Engineer: An arginine projects from a helix at this site on NsrR, a bacterial transcriptional repressor. How does the minibinder meet it?

Target: MQLTQQTDYALRILMYAAAHPERLVNITEIAELYGISRSHLTKIVANLASSQYLESIRGNKGGIRLNKPASEINIGEIIRRFEPLAIVDCMSKTRSCVITPNCKLKHVFFEATDAFLKTFDQYTLADMLNPTLIRQLNP

Starting binder: HHHFRFHFRVRSEEDREAYEAIERYFPDNDDLALFLWFLWVYAYEDVEEFEAFVRKVAGMSEEDAEAEIERAWDEADAAN

The predicted pose of the binder on its target:
Amino acid sequence: MQLTQQTDYALRILMYAAAHPERLVNITEIAELYGISRSHLTKIVANLASSQYLESIRGNKGGIRLNKPASEINIGEIIRRFEPLAIVDCMSKTRSCVITPNCKLKHVFFEATDAFLKTFDQYTLADMLNPTLIRQLNP
Amino acid sequence: HHHFRFHFRVRSEEDREAYEAIERYFPDNDDLALFLWFLWVYAYEDVEEFEAFVRKVAGMSEEDAEAEIERAWDEADAAN
Repeated sequence: MQLTQQTDYALRILMYAAAHPERLVNITEIAELYGISRSHLTKIVANLASSQYLESIRGNKGGIRLNKPASEINIGEIIRRFEPLAIVDCMSKTRSCVITPNCKLKHVFFEATDAFLKTFDQYTLADMLNPTLIRQLNP
Repeated sequence: HHHFRFHFRVRSEEDREAYEAIERYFPDNDDLALFLWFLWVYAYEDVEEFEAFVRKVAGMSEEDAEAEIERAWDEADAAN
């Protein structure tokens, strides 16, 4: 199983903002850090802002910041919100669910997906930050 | 998203006017509308100048509009 690029960058943006709790973070600095276009980055920031994880502050010294403490941001919650959860076609809102109502394989895939997500439920954004990473994001 | 399709906080009348300018010219292009919104947030202080810019890029292809927004953003970063 592989996370989408959107989910990966969403987590990276959140970690970067969490590593700079004392200041607003400039969109251009994040774009340059991760090598993504500002057009792509703004889409991700918009998703995070609409979900209340980030706040955009206008003006001369504007930027983004976390909208809640990093210790209150659950990683499993982020994964569930931004990741499509269907491992196979029949787990999506496809016609397959109607065709195979008693498929044991489908149930096993749901169990595996749930176990994967429950692992992330044990961690907050704050748990992802360590002294080495904080130093790397604050040169 | 009652006032903004992107659920951003509106802090001022200028923010509302900028959003309304974007909606007027880009009602069906969420990607460019969003990119223009962040241009307003970080690069413009005068809503009349911003609206003139929105109107200018509304006459362009999507690719040319995106490039023009990037150029305006680069100019704002350099002036900072």

Analyst: That is target R38, which forms salt bridges with E70, D74 and D77 on binder helix 4. Binder helix 2 lays hydrophobic side chains along the same target helix and reaches the target loop at R58. All structures and outcomes here are computed, not measured.

Engineer: Briefly, F8H/D31L and binding?

Analyst: Predicted to impair it severely. In the starting binder, loop residue F8 rests on target A49, and D31 in helix 2 pairs with target K43. The variant has no reliable placement. Lost hydrophobic packing, lost charge pairing or both could be responsible.

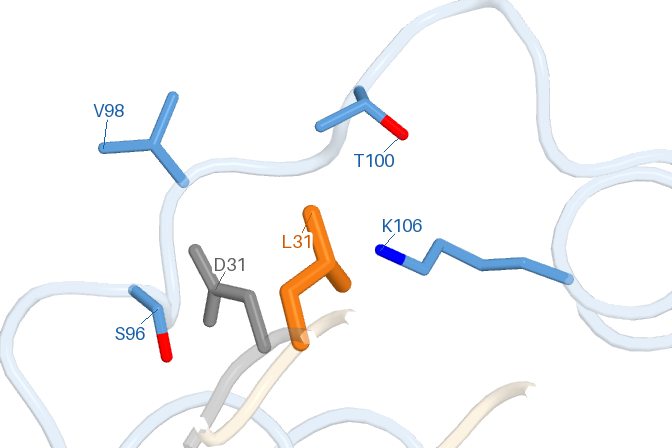
D31L, with the old side chain gray, the new one orange, and target S96, V98, T100 and K106 blue. Each close-up shows one of several predicted models, with close polar atoms joined by dashes; a bond that most other predictions lack is treated as absent in the text.

Engineer: What's the effect of V41I/E66Y?

Analyst: Positive, by prediction. I41 in helix 2 still lies against target R58 and keeps the backbone hydrogen bond with G59. In helix 4, Y66 packs against target S39, where glutamate made a hydrogen bond. Extra nonpolar surface may help at either position. This becomes the incumbent, the design that new mutations build on.

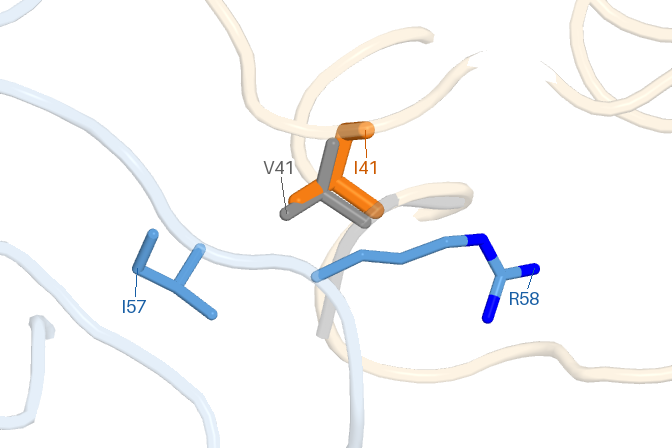
V41I with target I57 and R58.

Engineer: Would F35Y/D74S make binding worse or better?

Analyst: Worse, as modelled. Y35 in helix 2 preserves the packing against target R38 and S39, but S74 offers R38 only a hydrogen bond in place of a salt bridge, a plausible cost. Target I27 also switches partners, from binder W73 to F38.

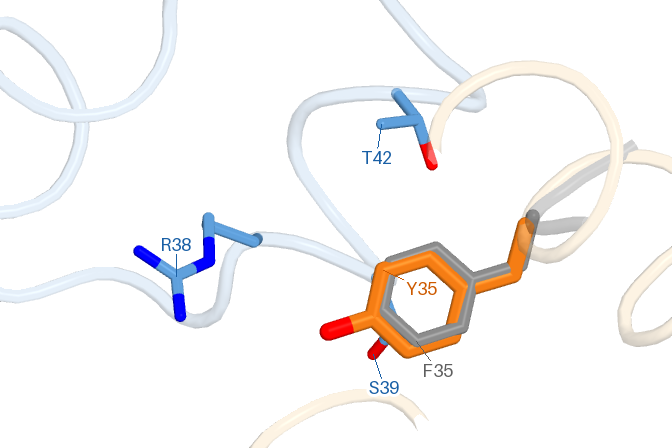
F35Y with target R38, S39 and T42.

Engineer: Would F6I/E45R bind better or worse than the incumbent?

Analyst: Neither; the prediction is about the same, so the incumbent stays. Both mutations sit in loops. Position 6 loses only a faint touch on target A46 and S50. R45 gains packing and a hydrogen bond at target G59, but its positive charge near R58 may cancel that benefit.

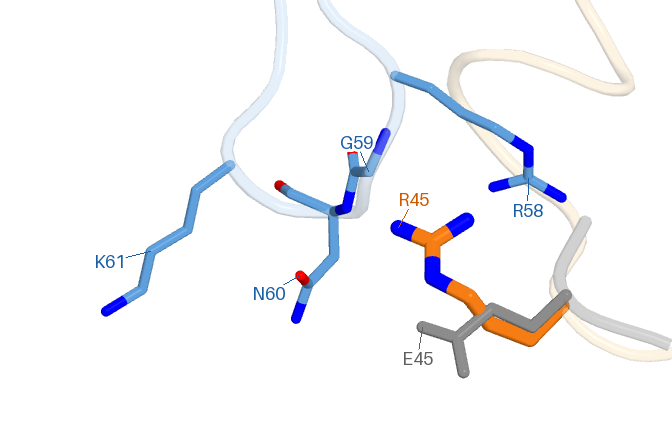
E45R with target R58, G59, N60 and K61.

Engineer: Does F38Q/Y66Q compromise recognition?

Analyst: Yes, predicted recognition suffers badly, and no dependable pose emerges. Binder F38, in helix 2, covers target T42, V45 and A46, while Y66 covers S39. Polar glutamine probably suits the largely nonpolar patch under F38 poorly, though both rings go at once.

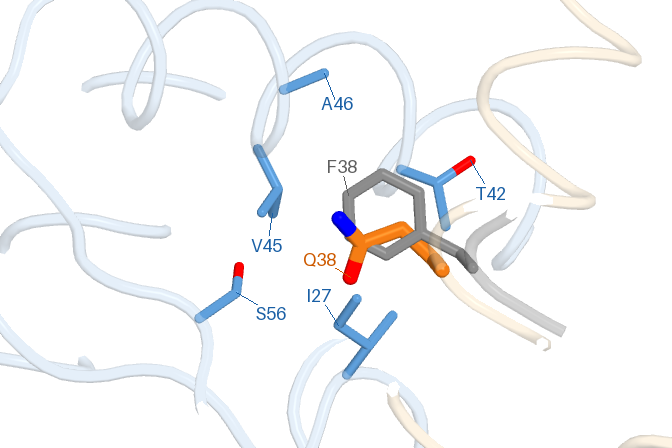
F38Q with target I27, T42, V45 and A46.

Engineer: Is E45Y/W73I an improvement?

Analyst: No, it's a large predicted step backward, with the placement uncertain. Binder E45 only grazes target R58, whereas W73 in helix 4 spans target I27, R38 and T42. Isoleucine likely cannot replace that broad ring.

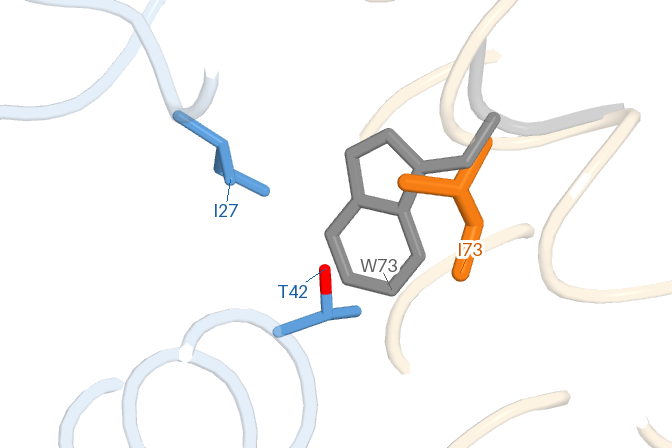
W73I with target I27 and T42.

Engineer: Briefly, R5E/F38L and binding?

Analyst: Expected to impair it. Binder loop position 5 has no lasting target contact either way. L38 keeps target T42 but loses V45 and A46, which suggests this position needs reach as well as hydrophobicity.

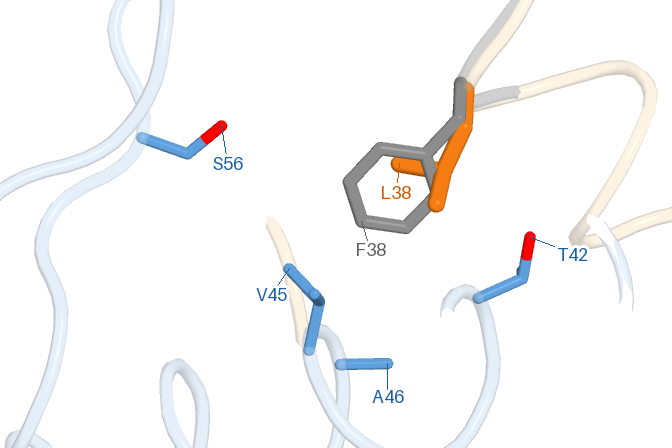
F38L with target T42, V45 and A46.

Engineer: What's the effect of I41R/Y44F?

Analyst: Positive in the prediction, and both mutations carry forward. R41 retains the contacts with target R58 and G59 and adds a hydrogen bond to the S56 backbone, which may explain the gain. Loop residue 44 bonds to target R58 through its backbone, so that link survives without the hydroxyl. Nearby, binder F38 picks up target I27, while binder Y42 shifts its packing from I27, G62 and G63 to N60.

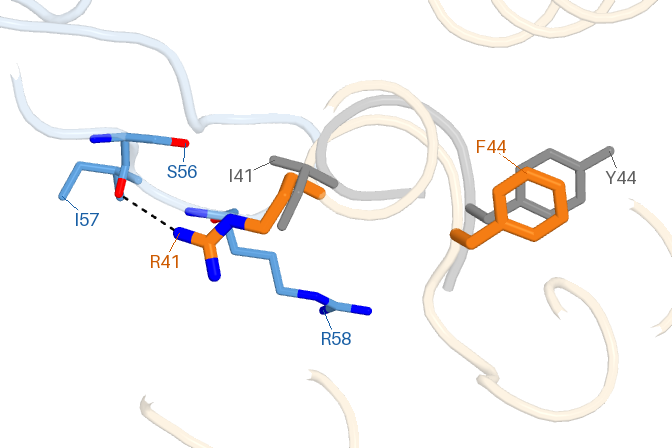
I41R/Y44F with target S56, I57 and R58.

Engineer: Would W73L/N80Q make binding worse or better?

Analyst: Far worse, by prediction, with no trustworthy pose. In the incumbent, W73 adds a hydrogen bond with target T28 to its packing, and terminal N80 both touches and bonds to target N60. Leucine lacks tryptophan's breadth and ring NH, though the longer Q80 might also fit poorly.

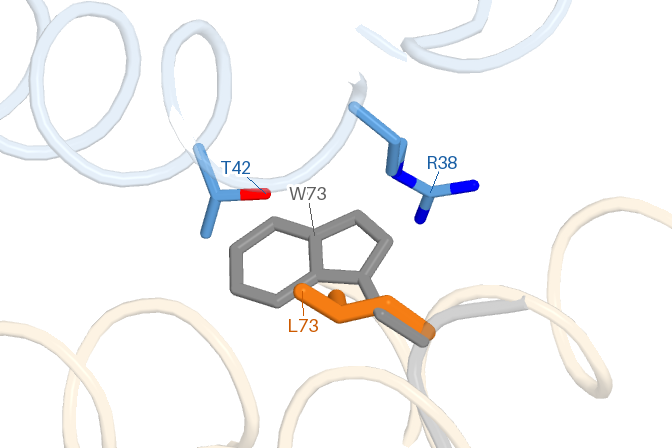
W73L with target R38 and T42.

Engineer: Would F4I/D74N bind better or worse than the incumbent?

Analyst: Much worse, as computed, and its placement is unresolved. Binder F4 sits in a loop without steady target contact, so suspicion falls on neutralizing D74, a partner of target R38. That fits the round containing D74S, although F4 could matter indirectly.

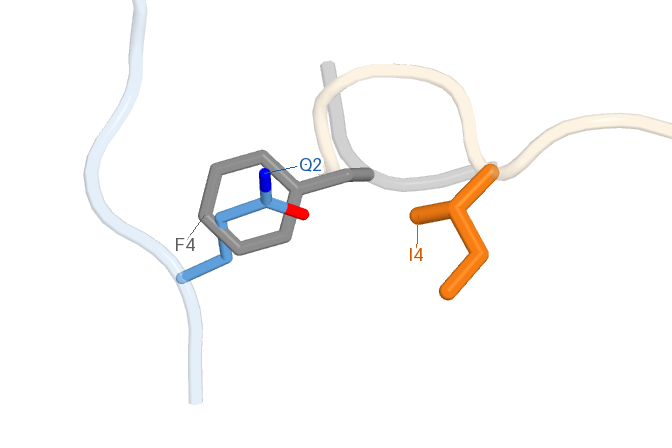
F4I with target Q2.

Engineer: Does F8Y/Y42T compromise recognition?

Analyst: Yes, heavily, in the model. Binder position 8 moves from target A46 to A49. In helix 2, Y42 hydrogen-bonds to target N26 and leans on N60, but the short threonine only brushes G59 and N60. Binder N80 also loses its packing there. A looser hold on this loop is a likely cause.

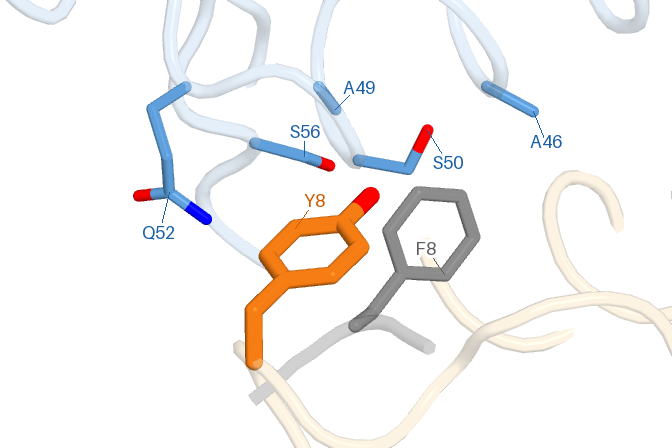
F8Y with target A46, A49 and S50.

Engineer: Is F4L/W73T an improvement?

Analyst: No, predicted binding falls sharply, leaving no clear pose. Binder F4 has no stable contact to lose. Threonine can hydrogen-bond, but is probably too small to bridge target I27, T28, R38 and T42 as W73 does.

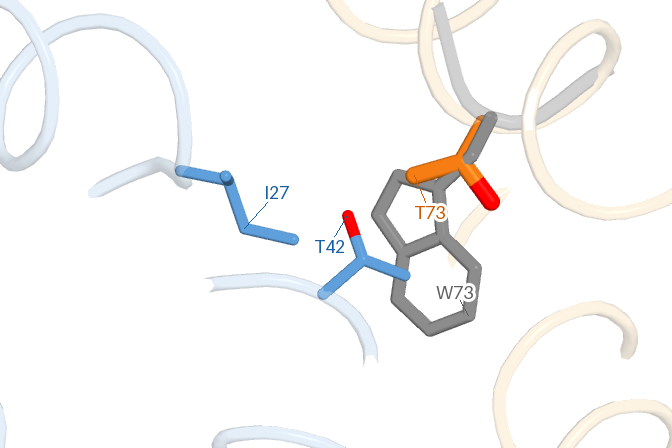
W73T with target I27 and T42.

Engineer: Briefly, F35S/Y42S and binding?

Analyst: Predicted to impair it greatly. The binder gives up one ring against target R38 and S39 and another against N60, and cannot be placed reliably. Small, polar serines presumably leave both surfaces uncovered.

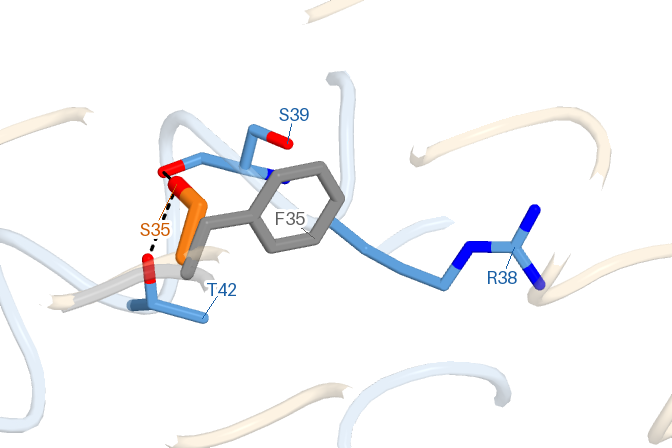
F35S with target R38, S39 and T42.

Engineer: And the effect of F38L/W73V?

Analyst: Strongly negative, as modelled, with no settled pose. Both binder rings touch target I27 and T42, so shrinking them together probably hollows out the middle of the interface. The earlier round with F38L is milder, hinting that W73V adds damage, though the backgrounds differ.

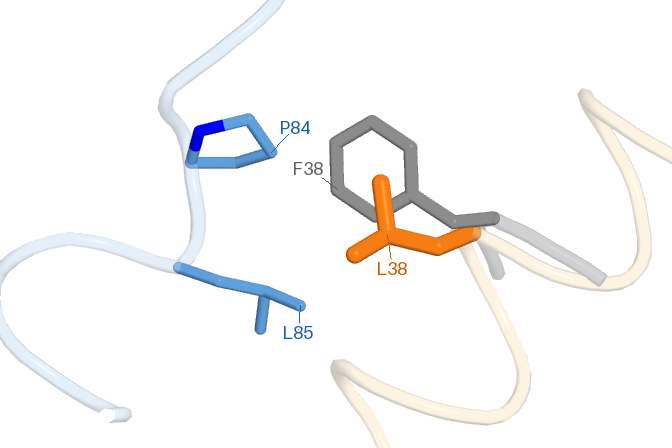
F38L with target P84 and L85.

Engineer: Would Y66Q/E70Q make binding worse or better?

Analyst: Far worse is the expectation, and the pose is uncertain. Binder helix 4 loses both the ring over target S39 and a charge that pairs with R38. Glutamine supplies neither, and this round cannot separate the two costs.

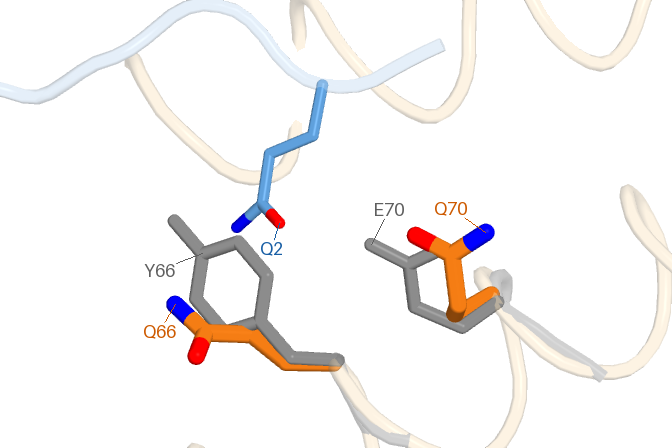
Y66Q/E70Q with target Q2.

Engineer: Would F35Q/R41V bind better or worse than the incumbent?

Analyst: Much worse, by prediction, without a credible placement. Valine cannot make R41's side-chain bond to target S56, but the starting binder docks with valine there. Removing the F35 ring from target R38 and S39 may therefore be the larger problem.

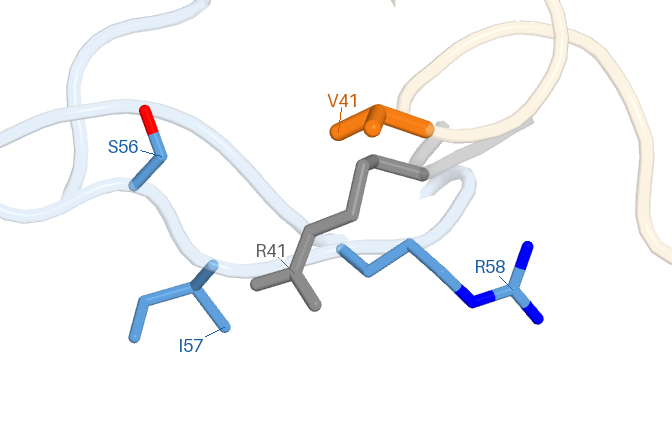
R41V with target S56, I57 and R58.

Engineer: Does D31E/L34A compromise recognition?

Analyst: No, predicted recognition improves, and both mutations stay. The longer E31 gives up the salt bridge with target K43, still packs against it, and gains packing and a hydrogen bond at S39. A34, a turn along helix 2, largely relinquishes leucine's contacts with target K43 and A46. Binder F6 now settles on A46, perhaps using the freed space, while R41 sits close to the like charge of target R58. These mixed changes don't fully explain the gain.

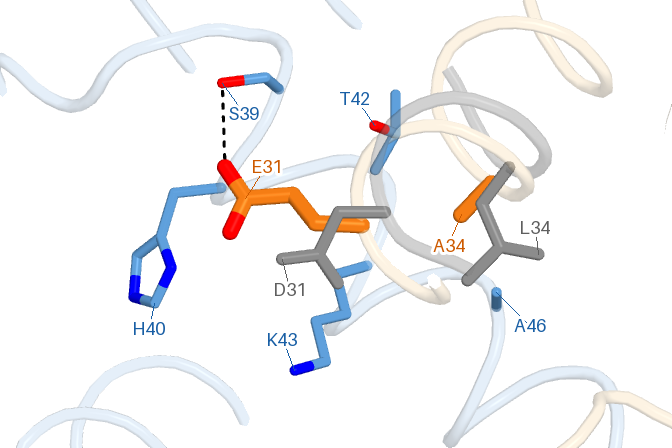
D31E/L34A with target S39, T42, K43 and A46.

Engineer: Which design is best overall?

Analyst: The one carrying D31E/L34A/V41R/Y44F/E66Y. Its modelled interface is confident, and it is predicted to bind far better than the start.

Final binder: HHHFRFHFRVRSEEDREAYEAIERYFPDNDELAAFLWFLWRYAFEDVEEFEAFVRKVAGMSEEDAYAEIERAWDEADAAN

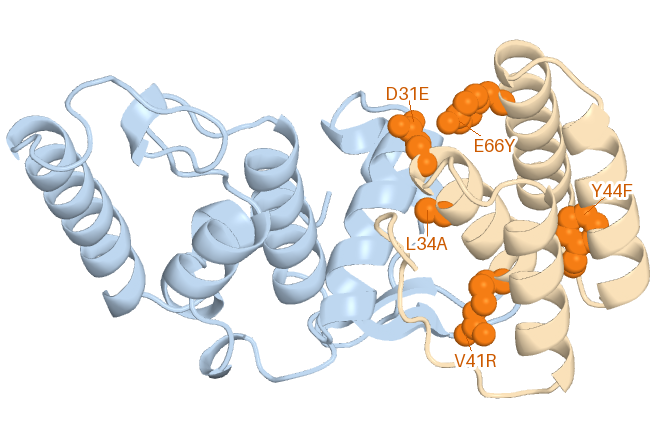
The final complex, with the target pale blue, the binder pale orange and side chains that differ from the start as orange spheres.

Engineer: What does this target want from a binder?

Analyst: The predictions favor large aromatics along the target helix: binder F38 over T42, V45 and A46, W73 across I27, R38 and T42, and F35 and Y66 beside S39. They also favor acids at binder positions 70, 74 and 77 around target R38.

Along the target's stretch from S56 to N60, they favor backbone hydrogen bonds from binder positions 41 and 44, a long donor such as arginine at 41, and tyrosine at 42. Glutamate at 31 together with alanine at 34 is also preferred.

They argue against replacing those rings with smaller or polar side chains, and against neutralizing the acids. Because the mutations come in pairs, each single-position preference remains an inference.